Interviewer: The target is a luciferase domain-containing protein from Actinomadura: MGLVSTAYSPLAWRAVEQLRTWPALRLWRADCGSGRALAIAERQIVHLPDAHAAEVFLTWPVIERMGPPLWRAENVRVRPDADWIEIALFGETDLELLISLTSVAIKAHLRVARGARPNALCPRVTWSRATSLEAGLATHA

The starting nanobody, numbered sequentially, is: EVQLVESGGGLVQAGGSLRLSCVASGIFSRLLFAAWYRQPPGNERDWVATIQSSSTSYADSVKGRFTVSRDNAKNTLYLQMNSLEPEDTATYYCWDLLNLIWGQGTLVTVSS

Co-folded model of the target and the binder:
């Protein structure tokens, strides 16, 4: 296996191809300009910045309610003050988790008129905006 | 609609063992991401153990004594509790993270 393994990791591809068929979701131009994304209407809900990671907009009320089982999962990173989680994609169980948590996220966003911070930016967008202002770079993939 | 039903609770002497069950019914629950919680009398619910597909994790207070497992054919989550201590006395609840639903609870009383 070479040092660049994105061509040999089909999980992110399979995730996008499966999720884009869902009625609530559509393919989306990633807000940070990089990677693949899916949205409800015009809100990015899932972002795959590379072959081995996915970010899901679960909303803080859902993340809080799921509790330690989510927070302690070894393949998930949760930032307590954020509305997003990151899932590592290295095996079939990771893909299964991504698909399942995307369903939870959709329900949260379709139910919420208020409560969650529905316009919270994915962490990659926040980093990209700060970096772009400093470096004058923007990337679109 | 998804429902969770716990069973297997009861009175047991310190040092004893019990196995709790949580059966999920409904079209959309397979208990793929699920947890056991417990609520001691007069206290808040505390996390006990989690199962995510084949991965498991445990609260420090039960590690080595409790084991969570799942039988996919029966759509059932188990908690094997060994070396029980009086502080394990609580109502034990099953939590389905993907459907965000609780079971009704099953009472475990550990006498000294």
């Amino acid at each position: 296996m070479g040092l660049v393994s994105t061509a040999y990791s089909p999980l992110a591809w399979r995730a996008v191809e499966q999720l884009r068929t869902w009625p609530a979701l559509r393919l989306w131009r990633a807000d940070c300009g990089s990677g693949r994304a899916l949205a409800i209407a015009e809100r990015q809900i899932v972002h795959l910045p590379d072959a081995h990671a996915a970010e899901v907009f679960l909303t803080w009320p859902v993340i809080e309610r799921m509790g330690p089982p989510l927070w302690r999962a070894e393949n998930v990173r949760v930032r307590p003050d954020a509305d997003w989680i990151e899932i590592a994609l290295f095996g079939e169980t990771d893909l299964e988790l991504l698909i399942s948590l995307t369903s939870v996220a959709i329900k949260a966003h379709l139910r919420v008129a208020r409560g969650a911070r529905p316009n919270a930016l994915c962490p990659r967008v926040t980093w990209s905006r700060a970096t772009s202002l400093e470096a004058g770079l923007a990337t679109h993939a | 609609e998804v429902q969770l039903v716990e069973s297997g609770g009861g009175l047991v002497q310190a040092g004893g063992s019990l196995r709790l069950s949580c059966v999920a019914s409904g079209i959309f629950s397979r208990l793929l991401f699920a947890a056991w919680y417990r609520q001691p009398p007069g206290n808040e619910r505390d996390w006990v153990a989690t199962i995510q597909s084949s991965s498991t994790s445990y609260a420090d207070s039960v590690k080595g004594r409790f084991t969570v497992s799942r039988d996919n054919a029966k759509n059932t989550l188990y908690l094997q509790m060994n070396s029980l201590e009086p502080e394990d006395t609580a109502t034990y609840y099953c939590w389905d993270l993907l459907n965000l639903i609780w079971g009704q609870g099953t009472l475990v009383t550990v006498s000294s």

Designer: All structures and outcomes here are a model's predictions, plausible but never measured.

Interviewer: In the binder's CDR2, Gln52 hydrogen-bonds to target Asn75 and rests against target Leu97. What does Gln52→Leu do to binding?

Designer: Nothing notable; predicted binding holds steady, so the baseline stays. Leucine cannot make that hydrogen bond and only grazes target Pro69 and Ala73. Glutamine's contribution seems modest.

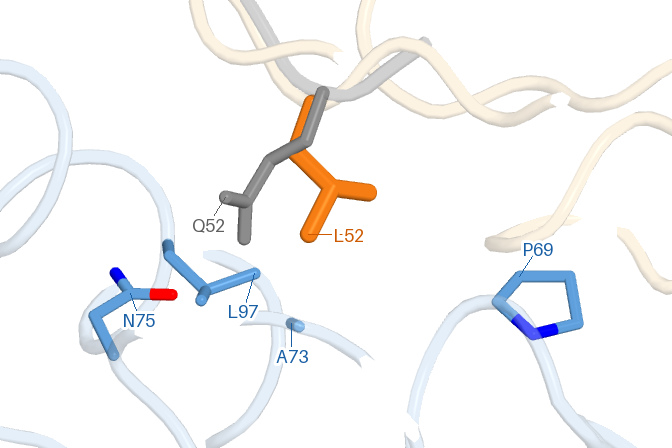
Gln52→Leu near target Asn75 and Leu97, with the old side chain gray, the new one orange and target residues blue. These views use one predicted model apiece and draw its polar contacts as dashes; only those that persist from model to model count as bonds in the text.

Interviewer: Same glutamine, same partners. Pick the word for Gln52→Thr: stronger or weaker?

Designer: Stronger, in the prediction, and it becomes the baseline. Threonine keeps the bond to Asn75, and binder Ser53 gains one too. Binder Leu32 and Phe33 reach target Leu97 and Ala73, respectively. A shorter polar side chain probably lets the loops settle closer.

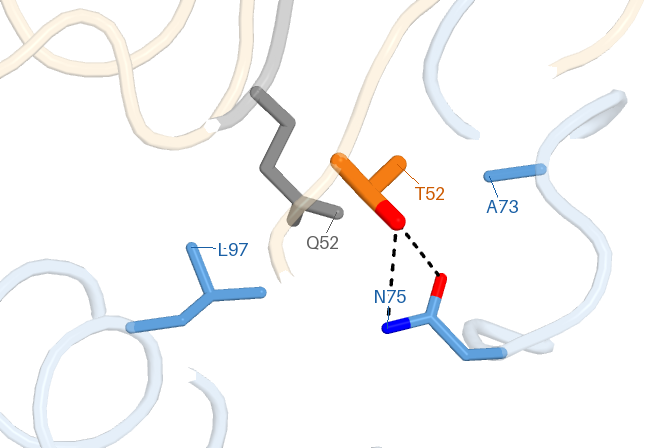
Gln52→Thr with target Ala73, Asn75 and Leu97.

Interviewer: Phe33, in the binder's CDR1, lies against target Pro69, Leu70, Ala73, Val76 and Leu97. How does Phe33→Val alter recognition?

Designer: Predicted recognition worsens sharply, with no reliable placement on the target. Valine is probably too short to cover this hydrophobic patch.

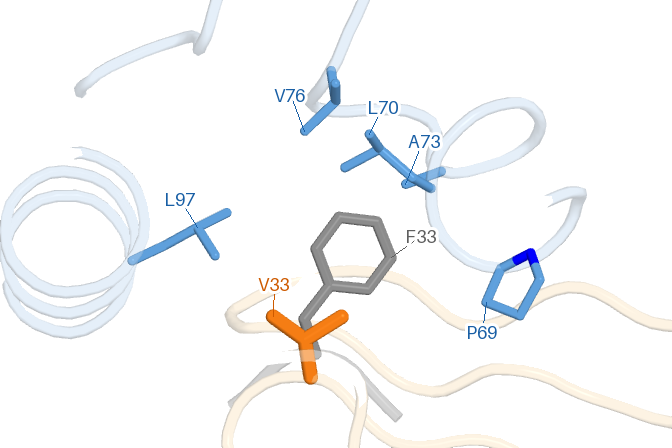
Phe33→Val with target Pro69, Leu70, Ala73, Val76 and Leu97.

Interviewer: Binder Arg30, also in CDR1, forms a salt bridge with target Glu96. Claim: Arg30→His binds better than the baseline. Agree?

Designer: Disagree; it's predicted to be about equal, and we keep arginine. Histidine makes no lasting contact, which suggests the salt bridge is dispensable.

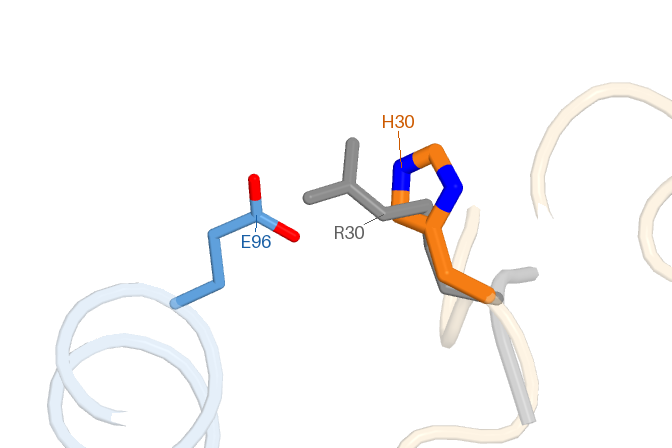
Arg30→His beside target Glu96.

Interviewer: The binder has its own Leu97, in CDR3, touching target Met66, Pro69 and Leu70. Would Leu97→Trp make the binder better?

Designer: Probably not; it looks much worse, and the model cannot settle on a bound arrangement. The bulky indole likely has no room against these helical residues.

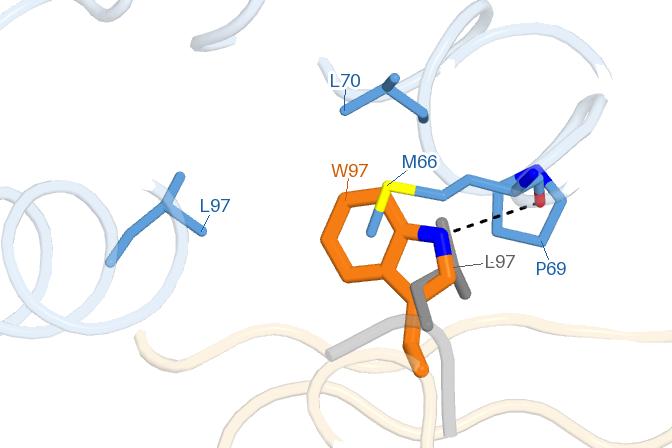
Binder Leu97→Trp with target Met66, Pro69 and Leu70.

Interviewer: Back to binder Arg30 and its bridge to Glu96. Does Arg30→Pro bind more tightly than the baseline?

Designer: No; predicted binding is weaker. The bridge goes, and binder Leu98 leaves target Ser100. Histidine loses the bridge harmlessly, so I suspect proline's rigid backbone disturbs CDR1.

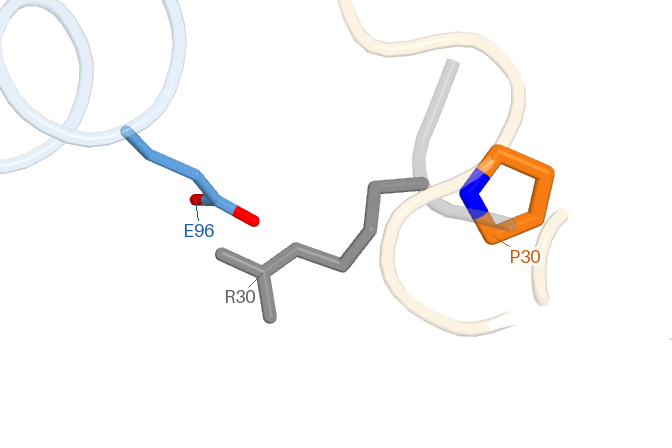
Arg30→Pro beside target Glu96.

Interviewer: Thr50, in the binder's CDR2, sits against target Pro69. What does Thr50→Phe do to binding?

Designer: It greatly weakens predicted binding, and no convincing complex emerges. Several binder side chains already surround Pro69, so another ring probably crowds them.

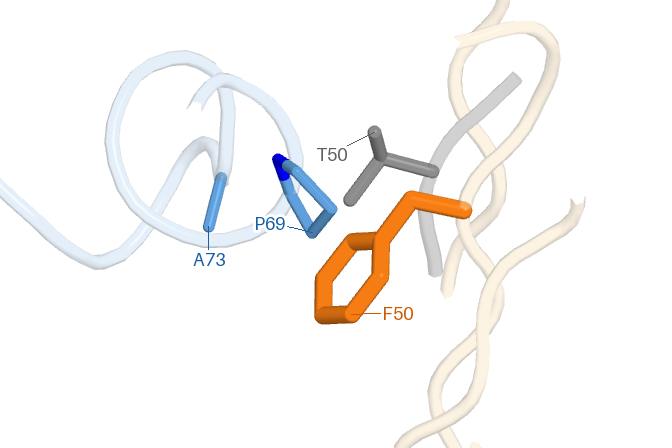
Thr50→Phe with target Pro69 and Ala73.

Interviewer: Leu100, in the binder's CDR3, touches target Arg65 and Met66, with a backbone hydrogen bond to Arg65. Is Leu100→Phe stronger or weaker?

Designer: Stronger, by the model, so this mutation joins Thr52 in the baseline. The ring still touches both residues and reaches target Val104, while binder Trp47 picks up target Pro68. The bond to Arg65 disappears, as does one from binder Trp95 to Met66's backbone. Broader nonpolar packing may outweigh those losses.

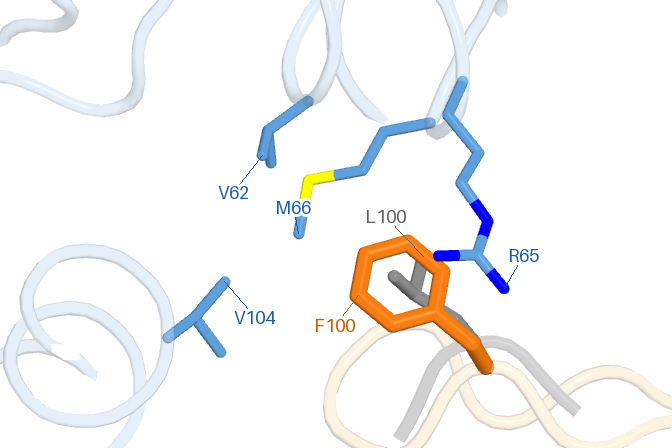
Leu100→Phe with target Val62, Arg65, Met66 and Val104.

Interviewer: Leu32, in the binder's CDR1, leans on target Glu96. How does Leu32→Phe alter recognition?

Designer: It worsens greatly in the model. The ring only brushes Glu96 and Ser100, and binder Thr52 and Ser55 lose their bonds to target Asn75. The extra bulk may shift the binder enough to loosen CDR2.

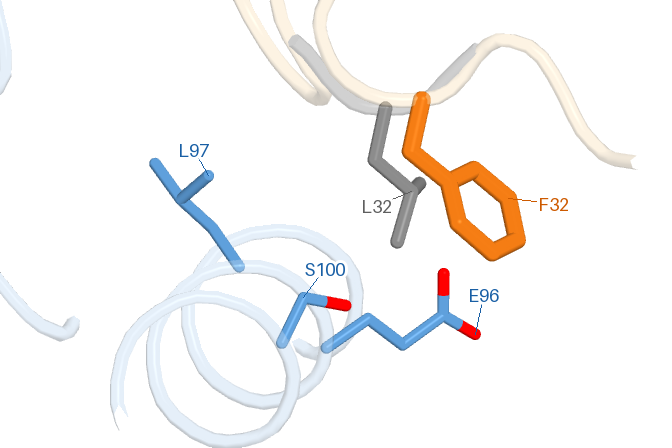
Leu32→Phe with target Glu96, Leu97 and Ser100.

Interviewer: Ser57, in the binder's CDR2, contacts target Arg72. Claim: Ser57→Lys is a better binder. Agree?

Designer: Disagree; it's predicted to bind far worse. Lysine hardly reaches Arg72 or Glu74. Positive charge beside an arginine may be unfavorable, though the contacts alone don't explain so large a drop.

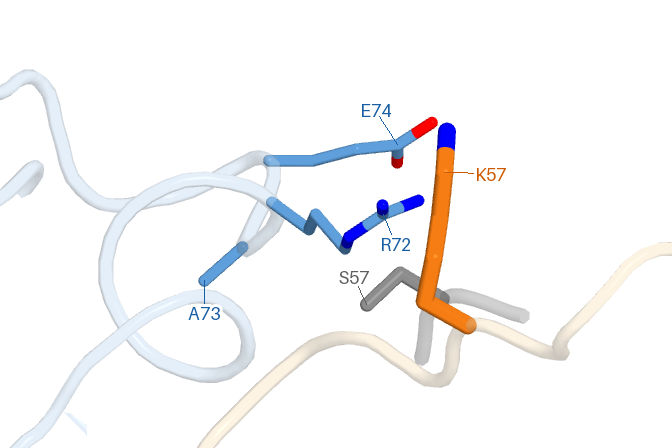
Ser57→Lys with target Arg72, Ala73 and Glu74.

Interviewer: Binder Phe33 now covers target Pro69, Leu70 and Leu97. Would Phe33→Trp make the binder better?

Designer: Probably not; it looks far worse. Tryptophan keeps those contacts and adds target Val76 and Leu101, but binder Ser54 loses its bond to target Asp94. Given the valine result, this site seems to need a particular size, and touching more residues need not mean fitting better.

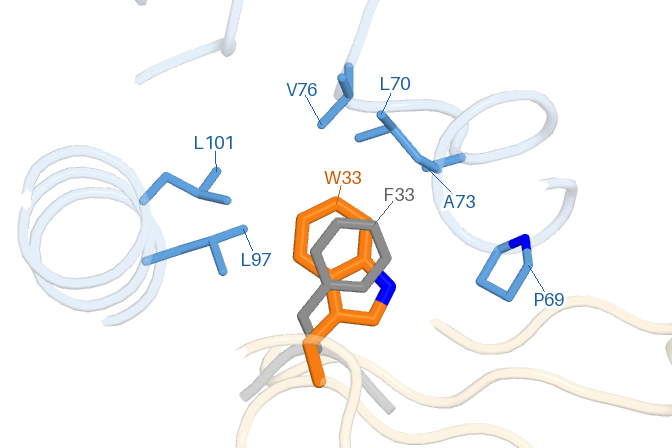
Phe33→Trp with target Pro69, Leu70, Val76, Leu97 and Leu101.

Interviewer: Binder Ser53 hydrogen-bonds to target Asn75 and Asp94, makes a backbone bond with Thr93, and touches Leu97. Does Ser53→Ala bind more tightly than the baseline?

Designer: No; predicted binding is much weaker. Alanine only rests on Thr93. Binder Thr52 and Ser54 also lose their hydrogen bonds, so the missing hydroxyl probably organises the whole polar network.

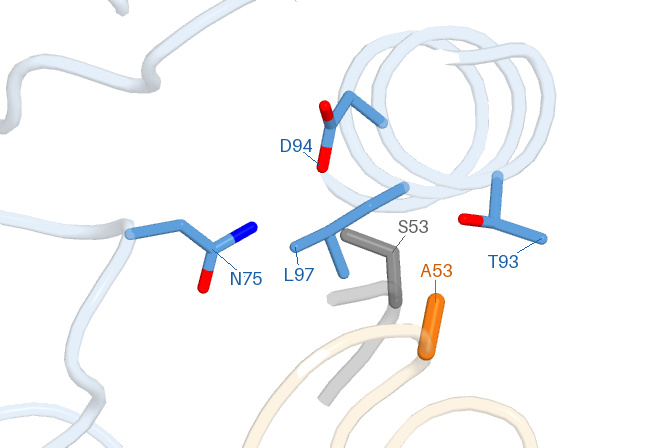
Ser53→Ala with target Asn75, Thr93, Asp94 and Leu97.

Interviewer: Next door, binder Ser54 hydrogen-bonds to target Asn75 and Asp94. What does Ser54→Arg do to binding?

Designer: Predicted binding holds steady, and serine stays. Arginine lies against both residues and forms a salt bridge with Asp94, apparently an even trade for the hydrogen bonds.

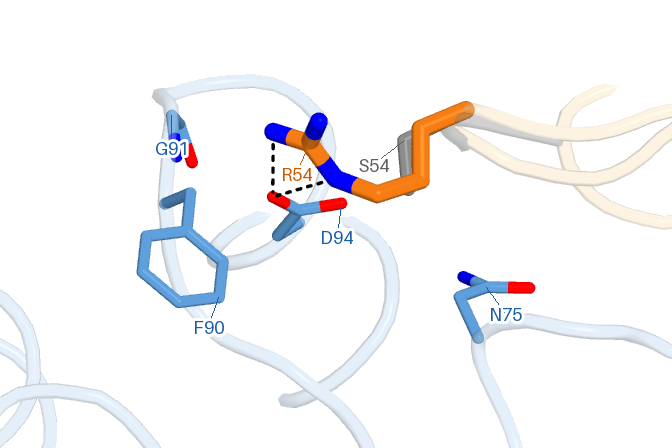
Ser54→Arg with target Asn75, Phe90, Gly91 and Asp94.

Interviewer: Binder Leu97 now touches target Met66 and Pro69. Stronger or weaker for Leu97→Val?

Designer: Stronger, as modelled, and it enters the baseline. Valine keeps both contacts. Binder Leu32 regains target Leu97, although Phe100 leaves target Val104. Together with the tryptophan result, this suggests a tight space where a compact side chain sits best.

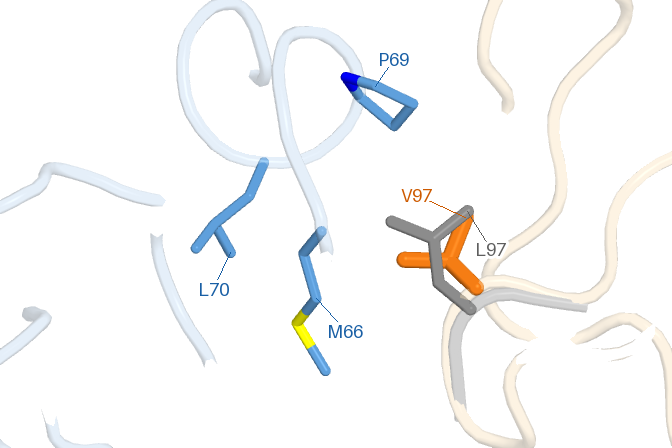
Binder Leu97→Val with target Met66, Pro69 and Leu70.

Interviewer: Binder Ser53 still bonds to target Asn75, Asp94 and Thr93. How does Ser53→Ile alter recognition?

Designer: Predicted recognition worsens, so the baseline stands. Isoleucine lies against target Thr93, Glu96 and Leu97 but makes no hydrogen bonds. Binder Thr52 loses Asn75, and Leu32 loses its contacts. As with alanine, nonpolar contact seems a poor substitute for the hydroxyl.

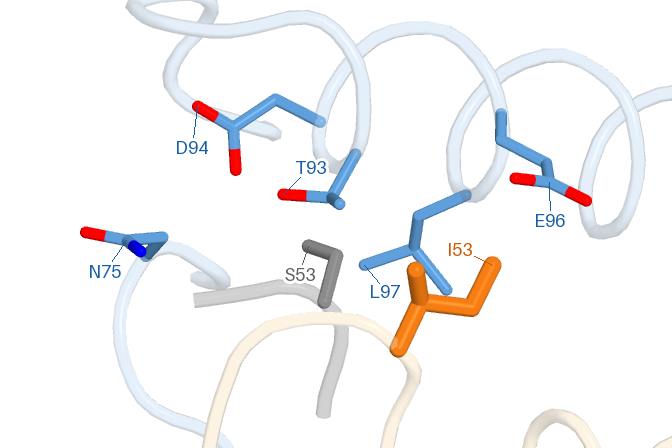
Ser53→Ile with target Asn75, Thr93, Asp94, Glu96 and Leu97.

Interviewer: Which design comes out best overall?

Designer: The one carrying Gln52→Thr, Leu100→Phe and Leu97→Val. It is predicted to bind far better than the start, with a confidently modelled interface.

Its sequence is: EVQLVESGGGLVQAGGSLRLSCVASGIFSRLLFAAWYRQPPGNERDWVATITSSSTSYADSVKGRFTVSRDNAKNTLYLQMNSLEPEDTATYYCWDVLNFIWGQGTLVTVSS

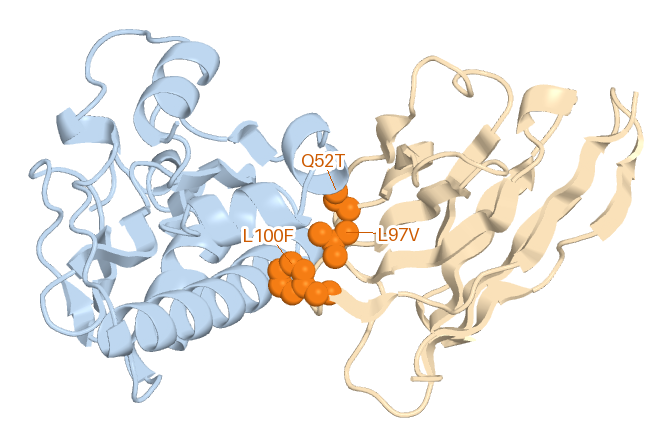
The final complex, with the target pale blue, the binder pale orange and side chains that differ from the start as orange spheres.

Interviewer: So what does this target want from a binder?

Designer: The predictions favor a closely fitted, largely hydrophobic surface over target Met66, Pro69, Leu70 and Leu97. On the binder, that means phenylalanine at 33, leucine at 32 and compact side chains at 50 and 97, with an aromatic ring at 100 against target Arg65 and Met66. Binder Ala35, Tyr37, Trp47 and Trp95 also surround Pro69, though no round varies them.

Alongside that patch, they favor small hydroxyl-bearing residues in CDR2 facing target Asn75 and Asp94, especially Thr52 and Ser53. Binder position 54 tolerates arginine, and position 30 can do without its salt bridge.

They argue against larger rings at binder positions 32, 33, 50 and 97, shrinking Phe33, removing Ser53's hydroxyl, proline at 30, and lysine at 57 beside target Arg72.